The target is a DUF3211 domain-containing protein from the archaeal family Sulfolobaceae. Its binding site is a surface of beta strands and neighbouring loops, where aromatic and aliphatic side chains lie among charged ones.

Target sequence: MLYDLRKIDHKFVELLLEEYFSDNNNVVNDFYIVKIAEDNERKIYRFKVWLFRPTDIRVDGFTGYIYFYRNKVVIKLPIVKEIKLENEFLERIINLFEQIYLRLGRQEIL

We start from an 80-residue minibinder that meets this surface with two helices.

Starting binder: SPRLKYLEEKEENLIIAQDIVFQLIAEAHNDWREAERAGDKKKAAEAKARKEAFEIVDEMLFNEFKKTIALIVAEKKRLQ

The predicted pose of the binder on its target:
Amino acid sequence: MLYDLRKIDHKFVELLLEEYFSDNNNVVNDFYIVKIAEDNERKIYRFKVWLFRPTDIRVDGFTGYIYFYRNKVVIKLPIVKEIKLENEFLERIINLFEQIYLRLGRQEIL
Amino acid sequence: SPRLKYLEEKEENLIIAQDIVFQLIAEAHNDWREAERAGDKKKAAEAKARKEAFEIVDEMLFNEFKKTIALIVAEKKRLQ
């Protein structure tokens, strides 16, 4: 992996969380993300995610922490689960982020 | 280090506590949405008040989590 995952920004975290929590039956309705810590080893964000099913009047919610290390990303969720995100997933998110934000930035500059 | 182990256990316990509080927030939020749809102003106000009360508890837990992370970083430096 050529990208130092500790050099991410807020928009990358938003995209990652939306992609991770969305599936066939659930759409991310809203989220809250804040960076809480950064040191030589890792960058830590807190998140709250609200999921909505299009046909359901209730929403589900999750809160947790996402940790960015140099070459891995870990989500810590409340049922004592440490989830190491797969490299293939992370590469997909990196590519999507670059397509969306780098392309927009280039067009605005040019 | 017994201190580092204690702090790391506290980190995990705070994540659990925050989830419990967040589920209470989500329940109150859904109660509020249902009351609004039904036009029941009293139930909506009660649910919103519960949601806001739990949000205060969540903020207290979040502040404790940030302190715990700072202490973990400091303890790791001390042990170097």

Every structure and binding change here is computed, and none has been observed in an experiment. Each candidate is built on and compared with the parent sequence, meaning the best design so far. Mutated positions always belong to the binder.

We begin with A to V at position 26 in helix 1 and V to T at position 73 in helix 2. A26 rests against target W50, while V73 only grazes target D39. If we introduce both, the prediction is much tighter binding, and the candidate becomes the parent sequence. V26 reaches target D60 and G61 as well as W50, and T73 hydrogen-bonds to target D39. Valine probably fills spare room, while threonine offers the carboxylate a hydroxyl partner. Either could supply the gain.

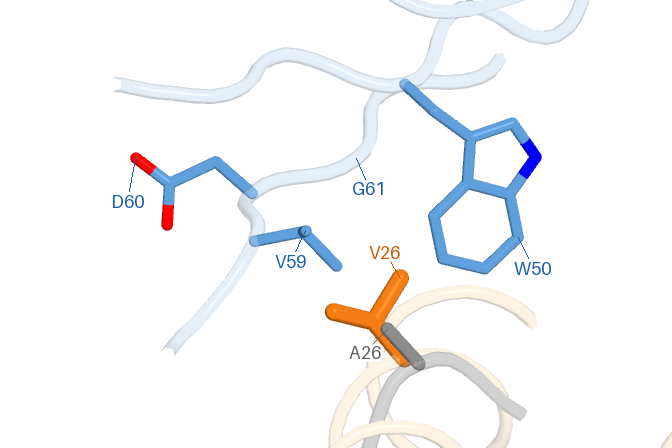
A to V at position 26, with the old side chain gray, the new one orange, and target W50, V59, D60 and G61 blue. In every panel, a dashed line is a polar contact in that particular model; the text goes by what most predictions agree on, which may be fewer bonds.

Next come K to W at position 66, which lies against target I36, and T to K at position 73, the partner of target D39. The predicted consequence is weakened binding, so the parent sequence stays. W66 still touches only I36, while K73 trades the D39 hydrogen bond for one to the backbone of target E38. That may be a poor exchange, and the bulky tryptophan finds no new partner.

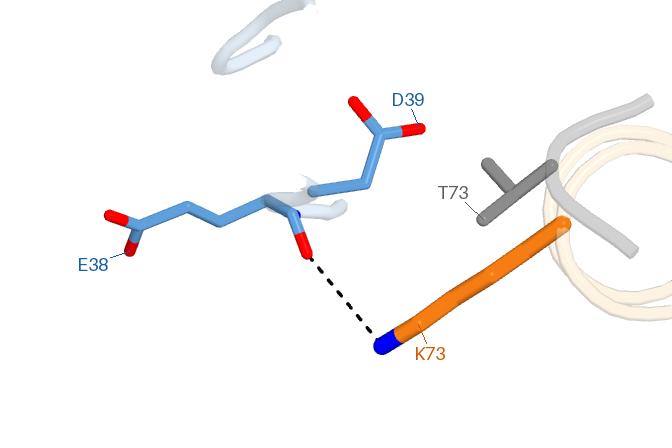
T to K at position 73, beside target E38 and D39.

Now take F to R at position 62 and K to T at position 76. Binder F62 contacts target V34, I36 and R46, while binder K76 pairs with target E41 but sits near the positive R42. Checked in silico, this looks like a wash, and neither mutation is kept. R62 retains only I36, and T76 has no lasting contact. Relief of charge repulsion may offset the lost interactions.

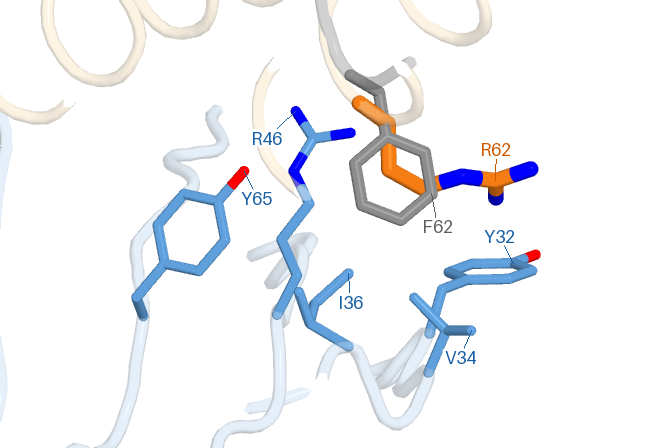
F to R at position 62, among target V34, I36 and R46.

The next candidate combines E to Q at position 11 with A to E at position 74. E11 hydrogen-bonds to target Y67 and forms a salt bridge with target K76, whereas A74 has no regular partner. With these in place, the design is expected to bind better, and it becomes the parent sequence. Q11 keeps the Y67 bond, binder E12 takes over the salt bridge, and binder T73 bonds to target R42. A neutral amide apparently suffices at 11, although E74, still off the interface, could contribute indirectly.

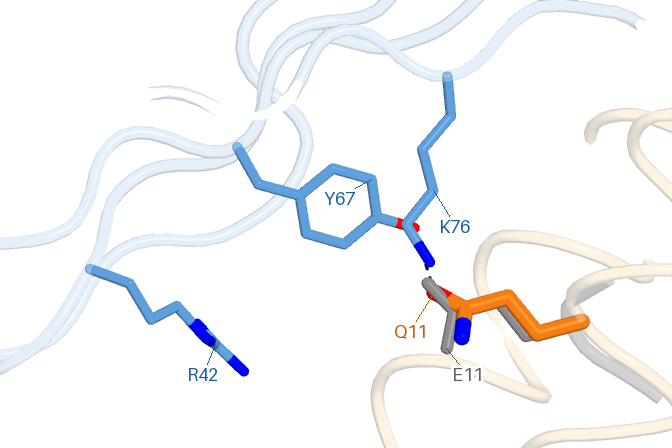
E to Q at position 11, with target R42, Y67 and K76.

Consider E to R at position 34 and F to I at position 65. E34 pairs with target R58, and binder F65 spans target I36 and Y65. The computed binding call is a loss. R34 finds no stable partner, and I65 touches Y65 alone. Reversing the charge removes an attraction, and isoleucine seems too short to span both strand residues.

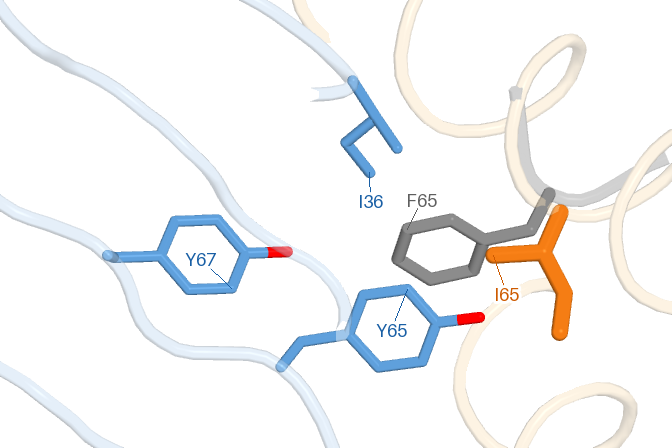
F to I at position 65, near target I36, Y65 and Y67.

We turn to I to Q at position 15 and I to W at position 69. I15 lies against target Y65 and K76, and I69 against target I44. If we introduce the pair, we see looser predicted binding. Q15 keeps Y65 and bonds to the K76 backbone, and W69 adds target A37 and R42. However, binder Q11, E12 and R33 lose polar interactions, suggesting that the new contacts disturb the wider fit.

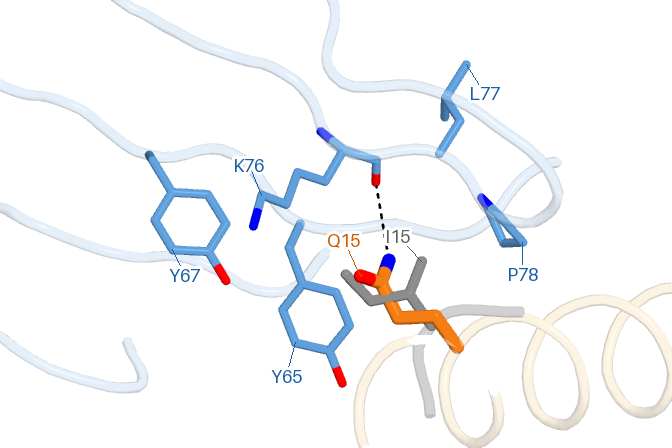
I to Q at position 15, beside target Y65, K76 and P78.

Another candidate has I to L at position 15, beside target Y65 and K76, and N to Y at position 30. N30 touches target R58 and hydrogen-bonds to the V59 backbone. The modelled consequence is greatly weakened binding. L15 keeps both partners, but Y30 merely leans on V59, and binder R33, E34 and R37 lose their hold on target I57 and R58. The large ring may displace this loop, though leucine could share the blame.

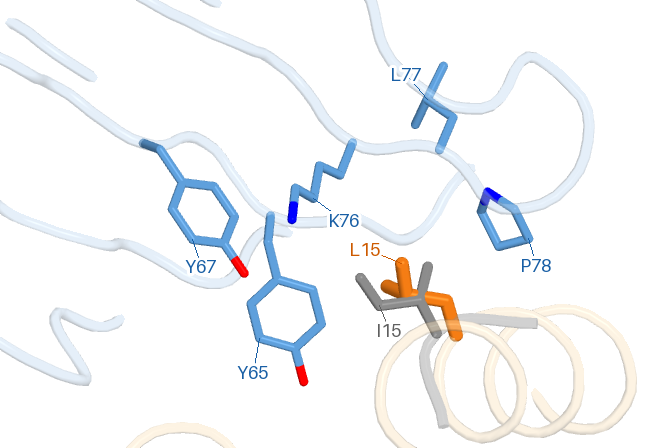
I to L at position 15, with target Y65, K76 and P78.

Now we make E to L at position 12, which pairs with target K76, and Q to N at position 23, which bonds to the backbone of target G61. In silico, this looks like a downgrade. L12 only brushes target P78, and N23 scarcely reaches G61. Both losses could matter: leucine cannot form a salt bridge, and asparagine carries its amide on a chain one carbon shorter.

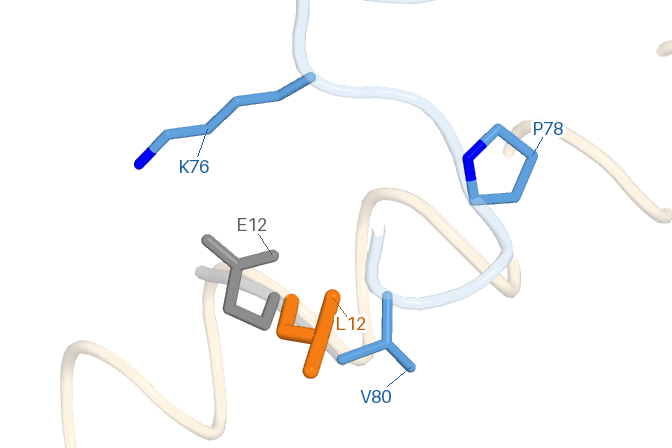
E to L at position 12, near target K76, P78 and V80.

Take Q to E at position 11 with Q to G at position 18. Q11 bonds to target Y67, and Q18 both lies against and bonds to target Y65. With these mutations, the design is expected to bind worse. E11 keeps Y67 and regains its bridge to target K76, but G18 leaves Y65 untouched. Glycine has no side chain and tends to destabilize helices, a plausible cost alongside any from reverting position 11.

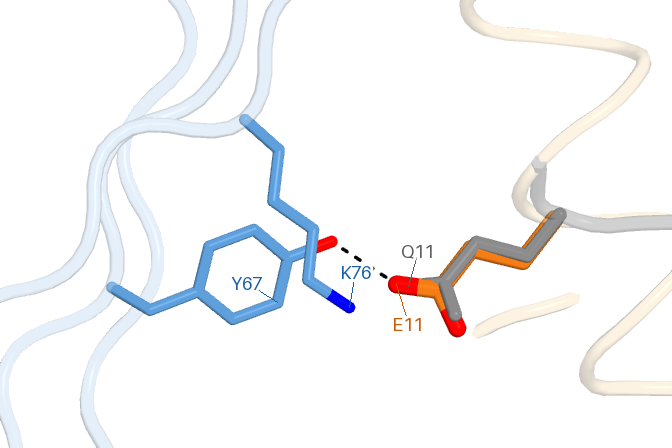
Q to E at position 11, with target Y67 and K76.

Next are D to A at position 19, against target P78, and R to Y at position 37, against target I57. The predicted binding call is a gain, and both enter the parent sequence. Each new residue keeps its predecessor's partner, while binder Q23 adds packing with target V80, and binder E34 with target R58. Proline and isoleucine are nonpolar, so they may prefer a methyl group and an aromatic ring to charged neighbours. We cannot separate the two contributions.

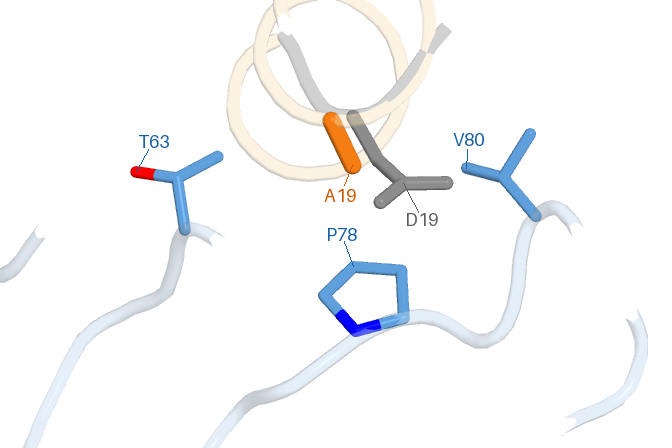
D to A at position 19, beside target T63, P78 and V80.

In helix 2, we try F to M at position 62 and F to L at position 65. The first ring contacts target V34, I36 and R46, and the second target I36 and Y65. If we replace both, the model gives much looser binding. M62 loses R46, and L65 loses I36, as isoleucine did there. Helix 1 also sheds packing, so the rings may together support the seating of both helices.

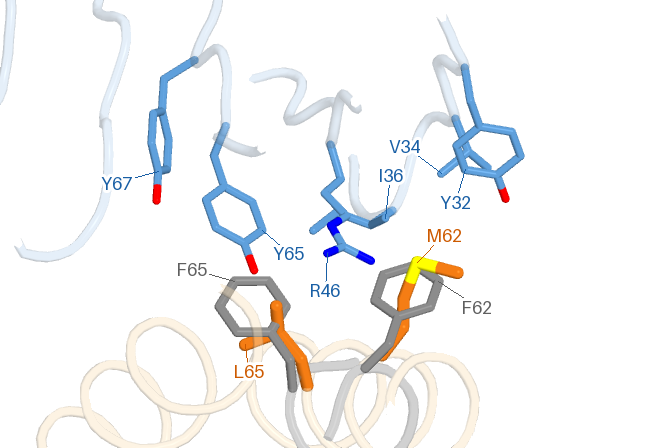
F to M at position 62 and F to L at position 65, with target V34, I36, R46 and Y65.

Now Q to E at position 11, the partner of target Y67, accompanies F to H at position 62, over target V34, I36 and R46. The computed consequence is weakened binding. E11 keeps Y67 and pairs with target R42, which loses its bond to binder T73. H62 makes only glancing contacts, suggesting that a smaller, more polar ring covers this patch poorly, though the reversion at 11 may also count.

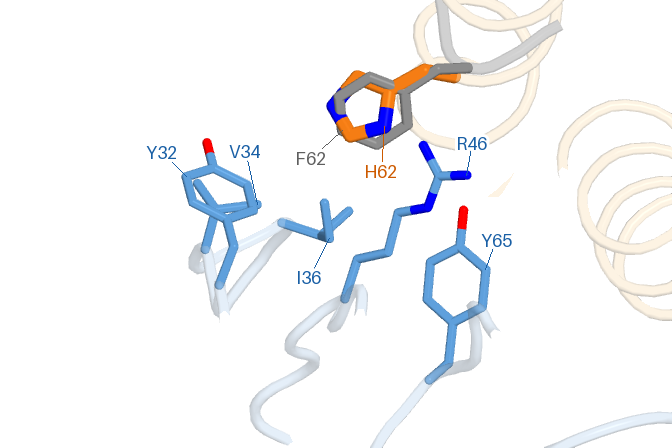
F to H at position 62, near target V34, I36, R46 and Y65.

Consider E to Q at position 12 and F to W at position 22. E12 pairs with target K76, while F22 nestles among target K48, W50, G61, F62 and T63. Checked computationally, this looks like a major downgrade. Q12 loses the salt bridge. W22 keeps the same neighbours and bonds to the G61 backbone, but binder Q23 loses its own bond there. The missing charge and crowding by the larger ring are both plausible causes.

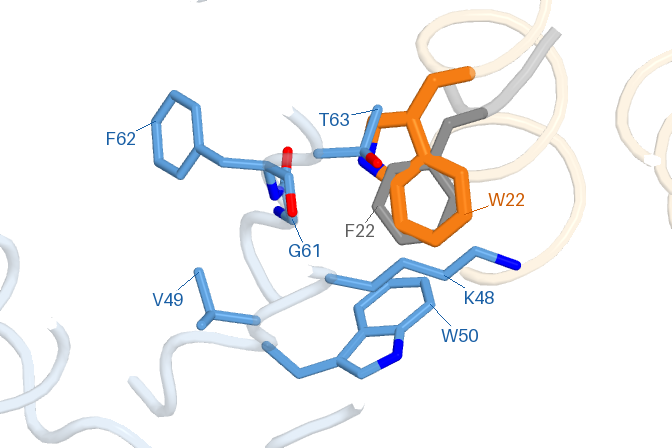
F to W at position 22, among target K48, W50, G61, F62 and T63.

We next pair I to F at position 15 with I to V at position 25. I15 touches target Y65, K76 and P78, and I25 touches target W50. So modified, the design is predicted to bind worse. Both positions keep their partners, and F15 adds target L77. The contacts offer little explanation, although binder I16 losing target P78 and binder V26 losing target D60 hint at a shifted helix.

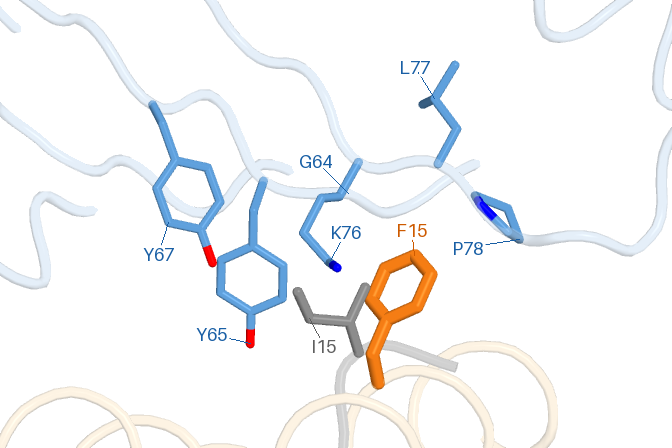
I to F at position 15, with target Y65, K76, L77 and P78.

Take Q to W at position 18 and N to D at position 30. Q18 hydrogen-bonds to target Y65, and N30 to the backbone of target V59. The computed binding call is a large loss. The complex cannot be modelled reliably, so we have no new contacts to read. Tryptophan may be too bulky, and aspartate lacks the hydrogen-bond donor of asparagine, but these explanations are conjecture.

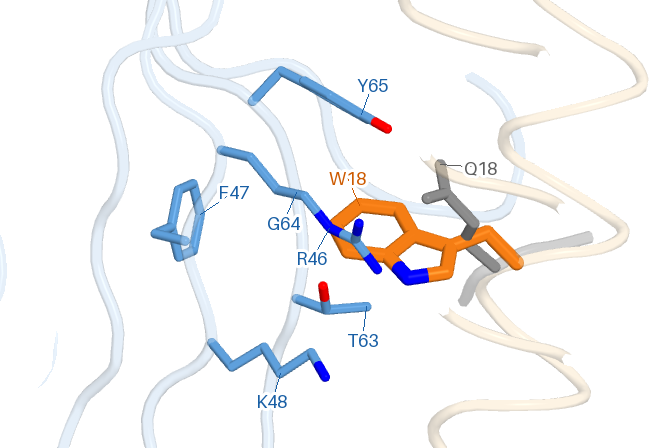
Q to W at position 18, with target R46, K48, T63 and Y65.

Another candidate carries N to S at position 30 and D to I at position 31. N30 holds target R58 and V59, and D31 forms a salt bridge with R58. If we introduce both, predicted binding is far looser. S30 preserves the V59 backbone bond and R58 contact but loses V59 packing, while I31 hardly meets R58. Binder E27 picks up a bridge to that arginine, apparently too little to replace the original arrangement.

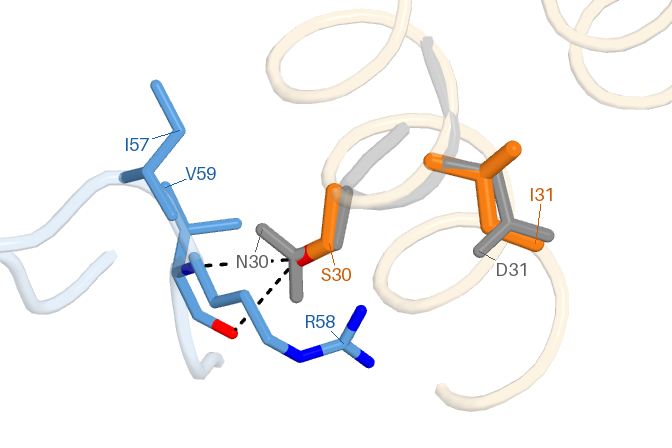
N to S at position 30 and D to I at position 31, beside target I57, R58 and V59.

Now consider Q to M at position 23 and V to L at position 26. Q23 bonds to the target G61 backbone and touches V80, while V26 fits against target W50, D60 and G61. The predicted consequence is sharply weakened binding. M23 has no persistent contact, and L26 sits against target V59 and D60. Binder positions 25, 26 and 29 all lose W50, so leucine may overfill the space while methionine removes a polar anchor.

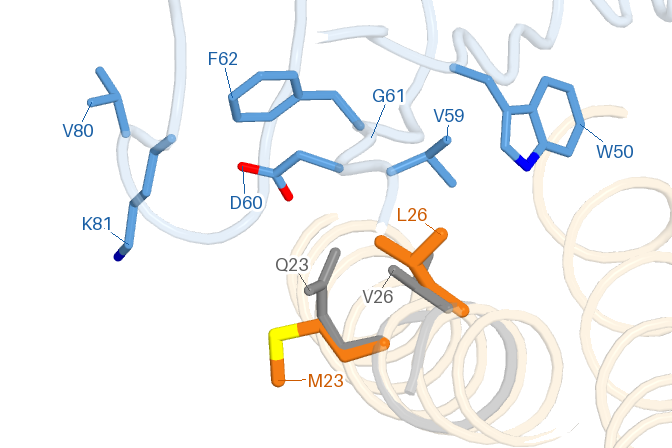
Q to M at position 23 and V to L at position 26, near target W50, V59, D60, G61 and V80.

The best design overall is the parent sequence carrying Q11, A19, V26, Y37, T73 and E74. It is predicted to bind far better than the start, and its interface is modelled with confidence.

Final binder: SPRLKYLEEKQENLIIAQAIVFQLIVEAHNDWREAEYAGDKKKAAEAKARKEAFEIVDEMLFNEFKKTIALITEEKKRLQ

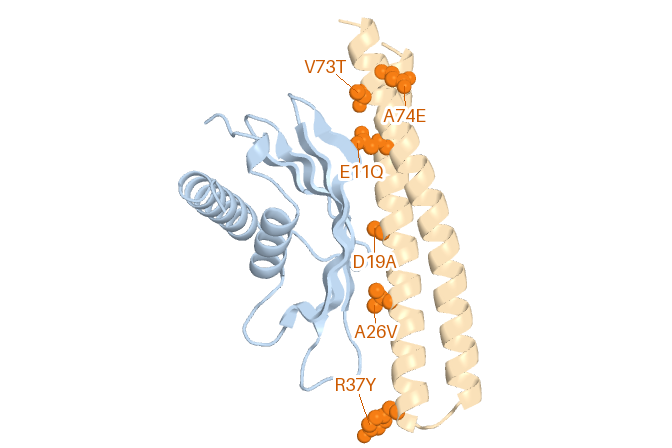
The final complex, with the target pale blue, the binder pale orange and the side chains that differ from the start as orange spheres.

What does this target want from a binder? Because the mutations come in pairs, preferences at single positions remain inferences. Along helix 1, the predictions favor closely sized nonpolar side chains: I15 against target Y65 and P78, A19 against P78, and F22, I25 and V26 around target W50, with the ring of Y37 on target I57. On helix 2, they favor phenylalanines at 62 and 65 over target I36, although arginine at 62 is tolerated alongside threonine at 76.

Around this packing, they favor polar groups with suitable reach. Binder Q11 and Q18 bond to target Y67 and Y65, binder Q23 and N30 to the target backbone at G61 and V59, and binder T73 to target R42. Acidic side chains meet the target's positive charges: E12 for target K76, D31 and E34 for target R58, and the unvaried D58 for target R46 and K48.

The predictions disfavor candidates that remove the acids at 12, 31 or 34, replace the amides at 18, 23 or 30, or give up both helix 2 phenylalanines. They also caution against extra bulk at 15, 22 and 26, where a larger side chain can gain a contact while its neighbours lose theirs.